Side-chain changes in a nanobody designed against a Ktedonobacter response regulator

Target, a response regulator transcription factor from Ktedonobacter (possibly a single domain of it): MQPEVAQEQKNRTASSPSTPALLDPLTTQEQRVLRLLAAGQTYVEMAQTLIVSRNTIKTQVSSIYRKLGVSRRAEAIALAQRLSLL

Starting nanobody, numbered sequentially along the chain: EVKLVESGGGLVQPGGSLRLSCAASGSTLPFKLMGWYRQTPGKQRDLVADITLGGSTLYGDSVKGRFTISRDNTKNTVYLQMNSLKPEDTAVYYCYGALGAGSMYWGQGTQVTVSS

Modelled complex:
Amino acid sequence: MQPEVAQEQKNRTASSPSTPALLDPLTTQEQRVLRLLAAGQTYVEMAQTLIVSRNTIKTQVSSIYRKLGVSRRAEAIALAQRLSLL
Amino acid sequence: EVKLVESGGGLVQPGGSLRLSCAASGSTLPFKLMGWYRQTPGKQRDLVADITLGGSTLYGDSVKGRFTISRDNTKNTVYLQMNSLKPEDTAVYYCYGALGAGSMYWGQGTQVTVSS
Repeated sequence: MQPEVAQEQKNRTASSPSTPALLDPLTTQEQRVLRLLAAGQTYVEMAQTLIVSRNTIKTQVSSIYRKLGVSRRAEAIALAQRLSLL
Repeated sequence: EVKLVESGGGLVQPGGSLRLSCAASGSTLPFKLMGWYRQTPGKQRDLVADITLGGSTLYGDSVKGRFTISRDNTKNTVYLQMNSLKPEDTAVYYCYGALGAGSMYWGQGTQVTVSS
């Protein structure tokens, strides 16, 4: 598990955040799901957009959270922004 | 009302280029995600590219390196520059955009045909 070194300097809004390295990168499908999740889509809507089952979306979101080391949507989005995935 | 309107499709020879545009109107909020899907008759639609409000891009494997997505937030418009076009790129290209919770919008599509 990568240590969470969340200390950063703020002299401008959201500039130069310090982030941990992502040890297990997101797959292309996981990146698609993350981008729709961050855009506010529900699991049903994501399934319709990506033409997959809702269970597939649930599995992908669980994998995203595990890889990012988070347990909540807001945490996932915040970290993804720092990693330039969003 | 929110609308997405595509333009720039057409007929082009293999190896040629086209530039698609999609203008969004009717929204006071920026689109968090804008992009393009394409659909060939008899197939499910496939991701071409998308771009976030922050400029992060994602491409489908079959177009990576040949297509470039960009956006102009002052015009609320997304663009797709398509180079080195192949017959396999023939499809209806749909613009899409997401504003937030439950707000996904689609254009009506523009035909791209790559044929000698």

All structures and outcomes described here were predicted by computation, and none was measured in an experiment.

1. The first candidate changed binder Leu33 to Trp in CDR1 and Leu58 to Asp in CDR2, and was predicted to destabilize the complex severely. Leu33 had rested against target Arg35, and Leu58 against target Gln31, Arg32 and Arg35. The candidate could not be placed reliably on the target. Although Asp complements arginine in charge, it may have offered too little nonpolar surface to those long side chains, or Trp may have been too large. The starting design remained the running best.

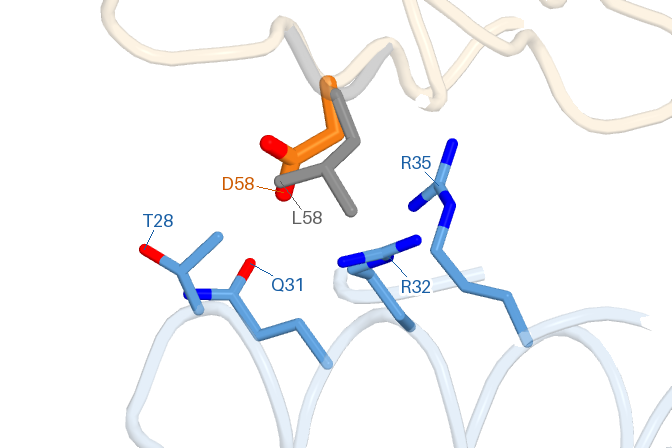
Binder Leu58 to Asp, overlaid on the earlier pose near target Gln31, Arg32 and Arg35, with the old side chain gray, the new one orange and target residues blue. In every panel, a dashed line is a polar contact in that particular model; only those that persist from model to model count as bonds in the text.

2. Changing Ser56 to Tyr and Thr57 to Gln, both in the binder's CDR2, was predicted to be highly damaging. Ser56 had hydrogen-bonded to target Arg35 through both backbone and side chain, bonded to the backbone of target Leu85 and lain against target Leu86. Thr57 had only grazed Arg35. No dependable pose emerged, plausibly because an aromatic ring could not fit the close surroundings of the serine.

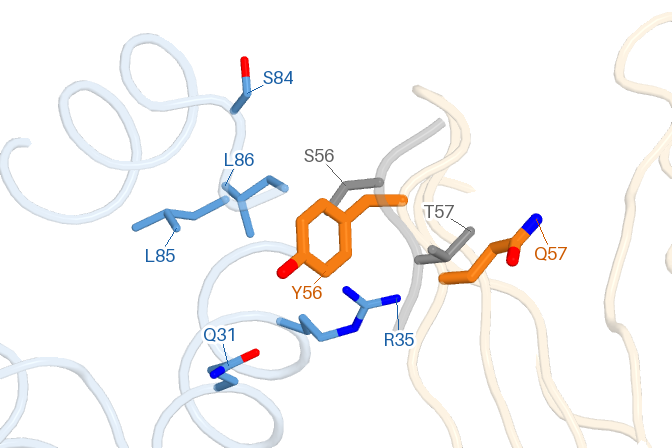
Binder Ser56 to Tyr and Thr57 to Gln, with target Arg35, Leu85 and Leu86.

3. A single change in CDR3, Gly100 to Tyr, was predicted to destabilize the complex greatly. The glycine had formed a main-chain hydrogen bond with target Ala39, whereas the candidate's placement was uncertain. Such bonds require two backbones to approach closely, which a bulky side chain may have prevented.

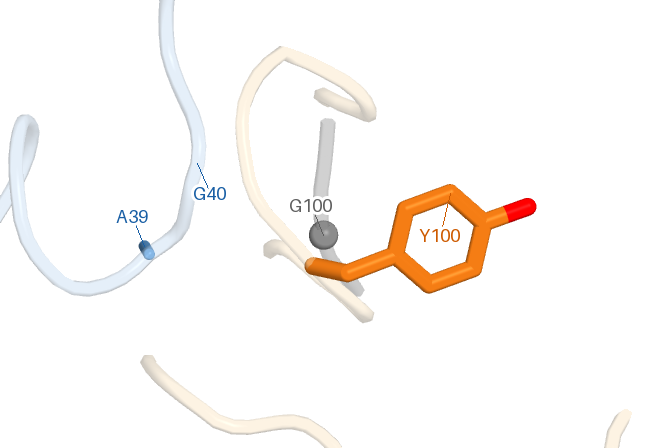
Binder Gly100 to Tyr, overlaid on the earlier pose beside target Ala39 and Gly40.

4. In CDR1, Lys32 to Arg together with Leu33 to Met was predicted to be very damaging. Binder Lys32 had contacted target Ala39, and Leu33 had contacted target Arg35. The changes preserved positive charge and hydrophobicity, respectively, yet no trustworthy arrangement was found. The earlier contacts did not explain so large an effect.

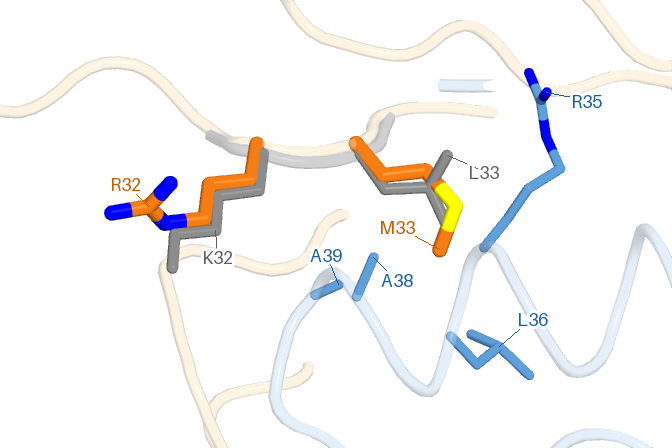
Binder Lys32 to Arg and Leu33 to Met, overlaid on the earlier pose near target Arg35 and Ala39.

5. The CDR3 change Gly100 to Thr was predicted to be strongly destabilizing. With no reliable pose, the fate of the backbone bond to target Ala39 could not be followed. Threonine is much smaller than tyrosine, so even a modest side chain branched next to the backbone appeared to crowd this loop or restrict its shape.

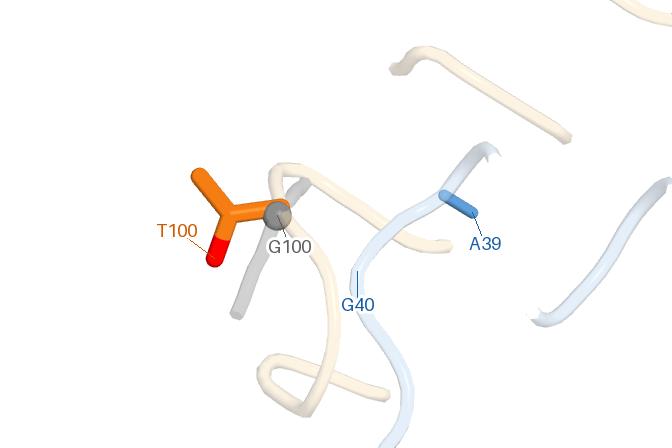
Binder Gly100 to Thr, overlaid on the earlier pose beside target Ala39 and Gly40.

6. This candidate combined Asp50 to Gly with Ser56 to Trp in CDR2, and the predicted damage was severe. The first change removed the carboxylate that had formed a salt bridge with target Arg35. The second put a large ring where a hydroxyl had bonded to target Arg35 and Leu85. Either could have explained the absence of a well-defined complex.

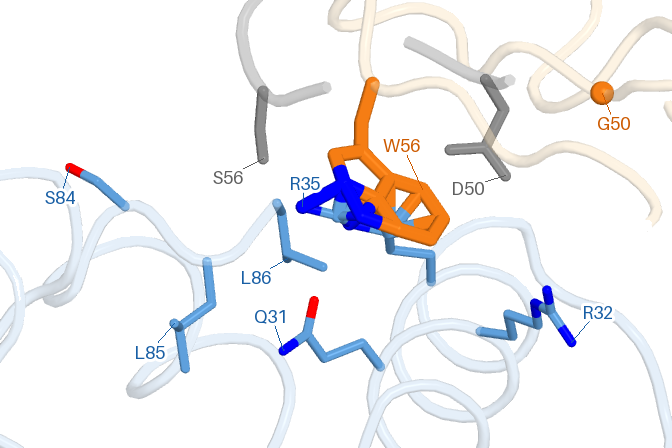
Binder Asp50 to Gly and Ser56 to Trp, with target Arg35, Leu85 and Leu86.

7. Thr57 to Gly in CDR2 was predicted to be tolerated, leaving stability about unchanged. The threonine had brushed target Arg35; in a shifted pose, the glycine lightly touched target Ala14, Ser15 and Pro17 as well. Binder Thr74 gained a contact with target Lys10, while binder Gly100 lost its backbone bond to target Ala39. The Thr57 side chain thus seemed dispensable, but the change was not carried forward.

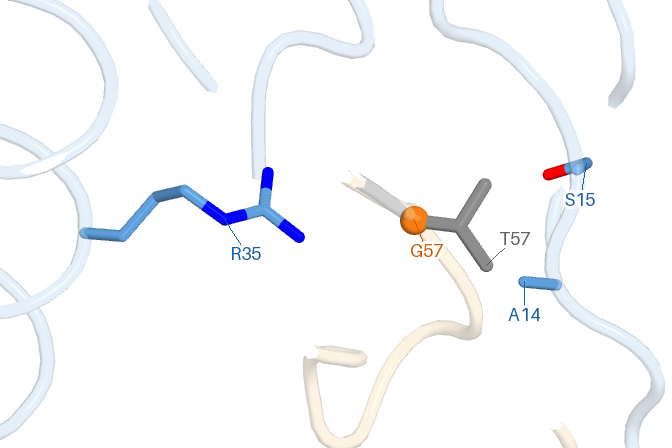
Binder Thr57 to Gly, with the old binder overlaid on the new pose near target Ala14, Ser15 and Arg35.

8. Two CDR3 changes, Ala98 to Tyr and Ala101 to Gln, were predicted to destabilize the complex sharply. Ala98 had made glancing contact with target Ala39 and Gln41, and Ala101 with target Ala39 and Gly40. The candidate had no convincing placement, suggesting that light contact at these positions did not mean there was room for larger residues at both.

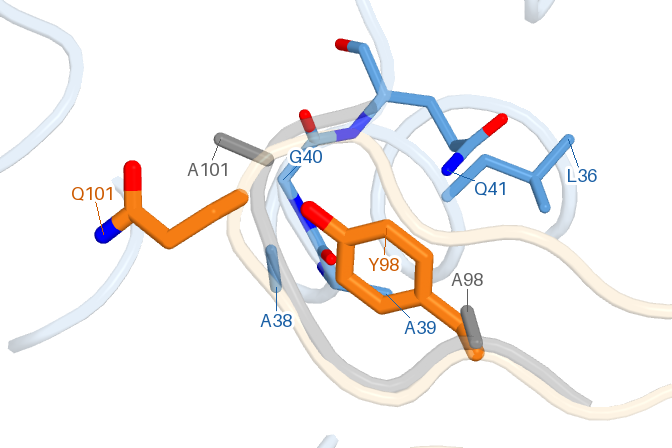
Binder Ala98 to Tyr and Ala101 to Gln, overlaid on the earlier pose near target Ala39, Gly40 and Gln41.

9. For Ser56 to Gly with Leu58 to Ile in CDR2, a large loss of stability was predicted. The original residues had together engaged target Gln31, Arg32, Arg35, Leu85 and Leu86, and no new contacts could be assigned with confidence. Glycine may have surrendered packing and loosened the loop, or the different branching of isoleucine may have fitted poorly against the arginines.

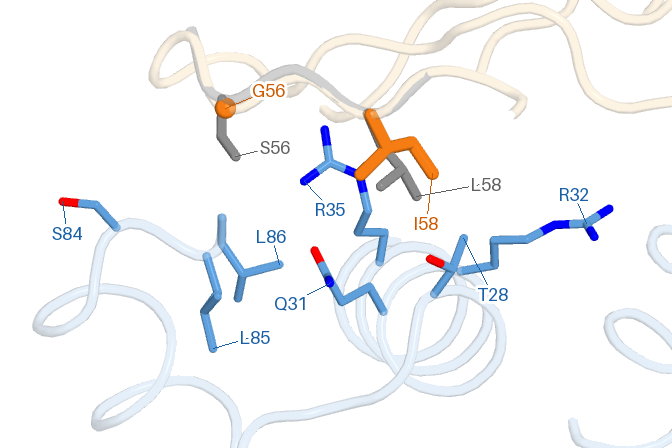
Binder Ser56 to Gly and Leu58 to Ile, overlaid on the earlier pose near target Arg32, Arg35 and Leu86.

10. Lys32 to Arg in CDR1, paired with Ser103 to Glu in CDR3, was predicted to be damaging. Binder Arg32 exchanged the lysine's packing against target Ala39 for a hydrogen bond to the backbone of target Ala38. Ser103 had skimmed target Gln41, but Glu103 made no consistent contact, and binder Ser56 lost its bond to target Leu85. The effect was milder than in candidate 4, hinting that Met33 had contributed there.

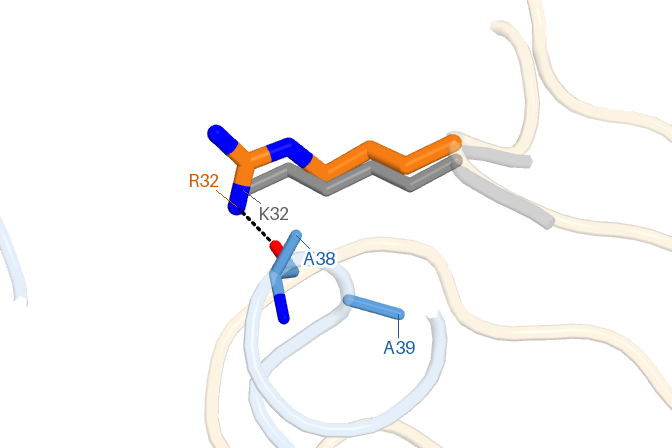
Binder Lys32 to Arg, with target Ala38 and Ala39.

11. Ala101 to Gly in CDR3 was predicted to stabilize the complex, and this candidate replaced the starting design as the running best. Both residues made only faint contact with target Ala39 and Gly40, and binder Met104 lost its packing against target Gln41, so the contacts did not account for the gain. Glycine permits backbone angles unfavorable to other residues and may have eased the loop's fit.

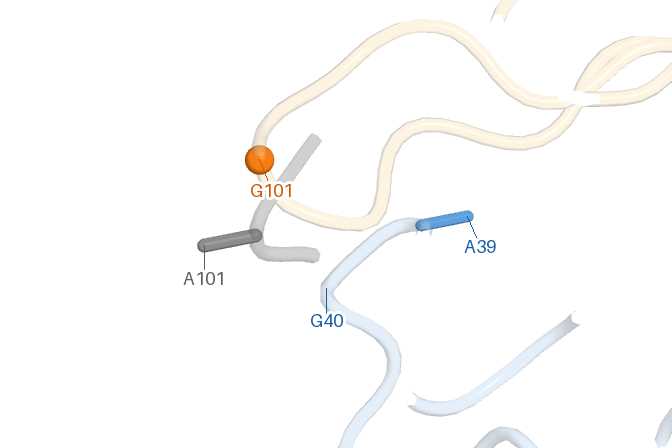
Binder Ala101 to Gly, with target Ala39 and Gly40.

12. With Gly101 retained, Thr52 to Ser and Thr57 to Val in CDR2 were predicted to be severely damaging. In the running best, Thr52 had packed against target Arg35 and Leu86, which Ser52 scarcely reached, probably for lack of a methyl group. The backbone bond from Thr57 to Arg35 also gave way to a marginal contact. Elsewhere, binder Tyr37 gained a hydrogen bond to target Arg32, but binder Lys32 lost its packing against target Ala39.

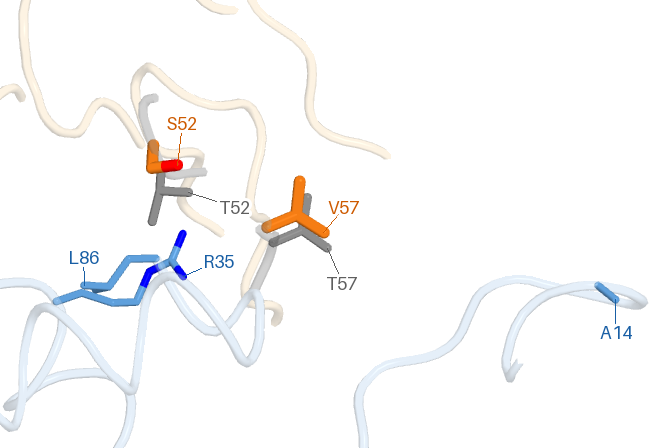
Binder Thr52 to Ser and Thr57 to Val, with target Ala14, Arg35 and Leu86.

13. The CDR1 pair Lys32 to Val and Leu33 to Phe was predicted to be advantageous, and both joined Gly101 in the running best. Val32 reached target Ala38 in addition to Ala39, and Phe33 reached target Leu36 in addition to Arg35. Binder Ser56 gained packing against target Leu85 while losing its side-chain bond to Arg35. Broader nonpolar coverage of the target helix was a likely reason, although the two contributions could not be separated.

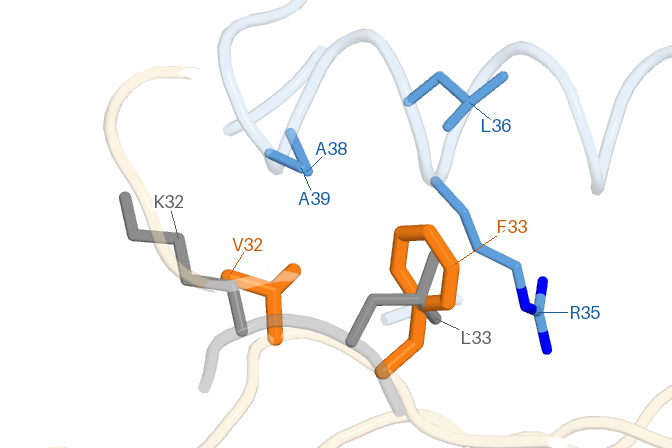
Binder Lys32 to Val and Leu33 to Phe, with target Arg35, Leu36, Ala38 and Ala39.

14. Changing Phe33 to Val in CDR1 and Leu58 to Arg in CDR2 was predicted to destabilize the complex heavily, and left the pose unresolved. Valine was probably too short to replace the ring against target Arg35 and Leu36. Arg58 also introduced a positive charge where leucine had lain against target Arg32 and Arg35, which may have caused repulsion.

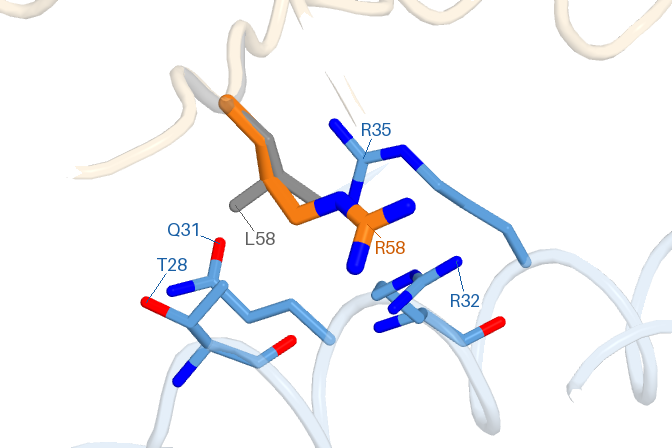
Binder Leu58 to Arg, overlaid on the earlier pose near target Gln31, Arg32 and Arg35.

15. Asp50 to Tyr in CDR2, with Gly101 to Thr in CDR3, was predicted to do major damage. Asp50 had supplied the salt bridge to target Arg35, and Gly101 by this stage had a main-chain hydrogen bond with target Ala39. No reliable complex was obtained. Loss of the charge pair, crowding by the ring or a branched residue in the loop could each have been responsible.

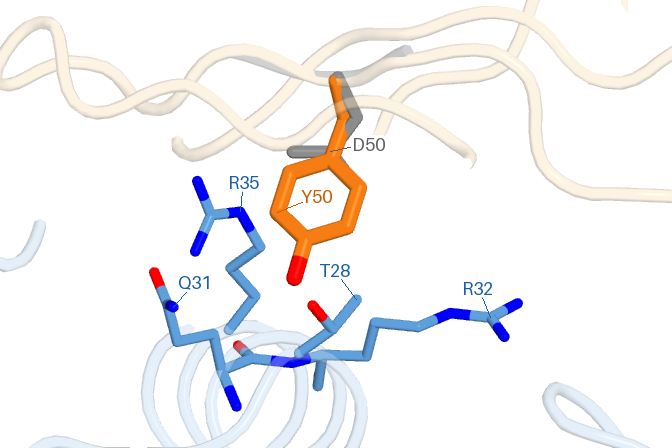
Binder Asp50 to Tyr, overlaid on the earlier pose near target Arg32 and Arg35.

16. Ser56 to Ala in CDR2 and Gly100 to Ser in CDR3 were together predicted to stabilize the complex, and both entered the running best. Ala56 gave up the hydrogen bond to target Leu85, kept the backbone bond to target Arg35 and packed against target Leu86 as well as Leu85. Binder Leu58 additionally reached target Thr28. A methyl group plausibly suited the two target leucines, though neither change was tried alone. Ser100, like the glycine it replaced, only brushed target Ala39. Its small, unbranched side chain, or the earlier transfer of the Ala39 bond to Gly101, may have distinguished it from Tyr and Thr.

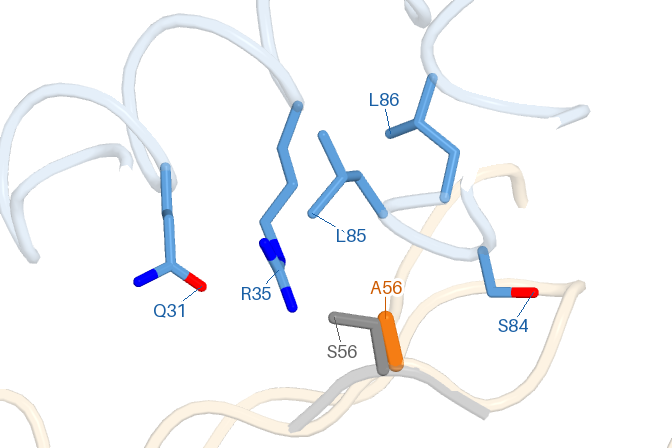
Binder Ser56 to Ala, with target Arg35, Leu85 and Leu86.

17. Phe33 to Tyr in CDR1 with Thr52 to Lys in CDR2 was predicted to be highly destabilizing. Phe33 had lain against target Arg35 and Leu36, and Thr52 against target Arg35 and Leu86; the candidate's own contacts could not be established. The added hydroxyl may have been buried without a partner, or the long, positive lysine may have conflicted with Arg35.

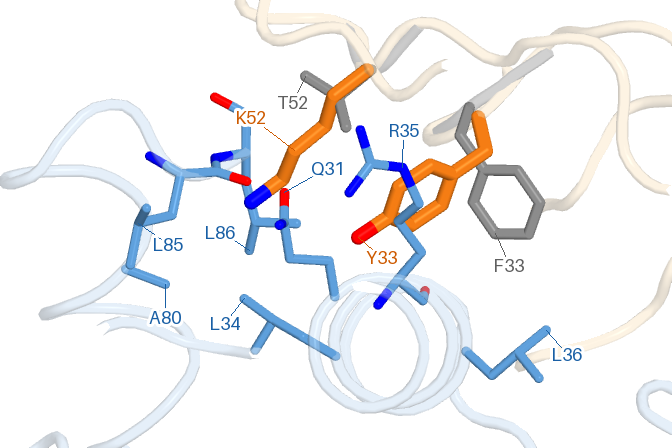
Binder Phe33 to Tyr and Thr52 to Lys, overlaid on the earlier pose near target Arg35, Leu36 and Leu86.

The best design overall was candidate 16, which carried Lys32 to Val, Leu33 to Phe, Ser56 to Ala, Gly100 to Ser and Ala101 to Gly. Its interface was modelled with confidence, and its complex was predicted to be far more stable than that of the starting nanobody.

Final sequence: EVKLVESGGGLVQPGGSLRLSCAASGSTLPFVFMGWYRQTPGKQRDLVADITLGGATLYGDSVKGRFTISRDNTKNTVYLQMNSLKPEDTAVYYCYGALSGGSMYWGQGTQVTVSS

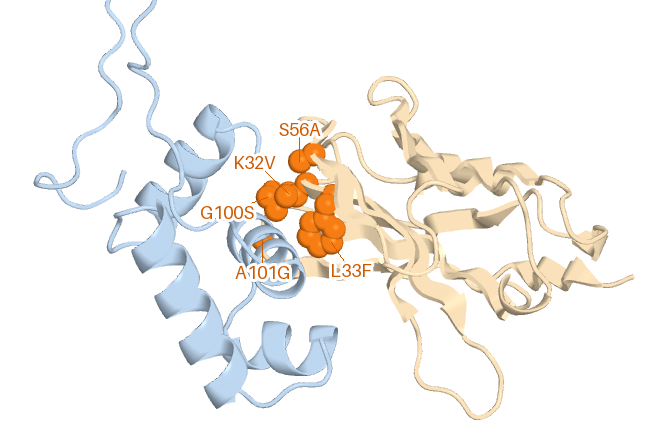
The whole final complex, with the target pale blue, the binder pale orange and side chains that differ from the start as orange spheres.

Taken together, the predictions favored a binder that surrounded target Arg35. On the binder, this meant an acidic Asp50 for the salt bridge, a backbone hydrogen bond from position 56, and packing from Phe33, Thr52 and Leu58. Nonpolar side chains of matched size covered the neighboring surface: Val32 on target Ala38 and Ala39, Phe33 on target Leu36, and Ala56 on target Leu85 and Leu86. In CDR3, small residues were favored, with the backbones of Gly101 and Gly102 bonding to target Ala39, and that of Gly102 also to target Gln41. From the framework, Leu47 lay against target Arg32, and Arg45 bonded to the backbone of target Thr49.

The predictions disfavored bulky or branched residues at binder position 100, at least in the starting loop. Less certainly, because these changes came in pairs, they argued against removing Asp50, shortening Thr52, placing positive charge at 52 or 58, or otherwise replacing Leu58. The same caution applied to an aromatic residue or glycine at 56, larger residues at 98 and 101, and Trp, Met, Val or Tyr at 33.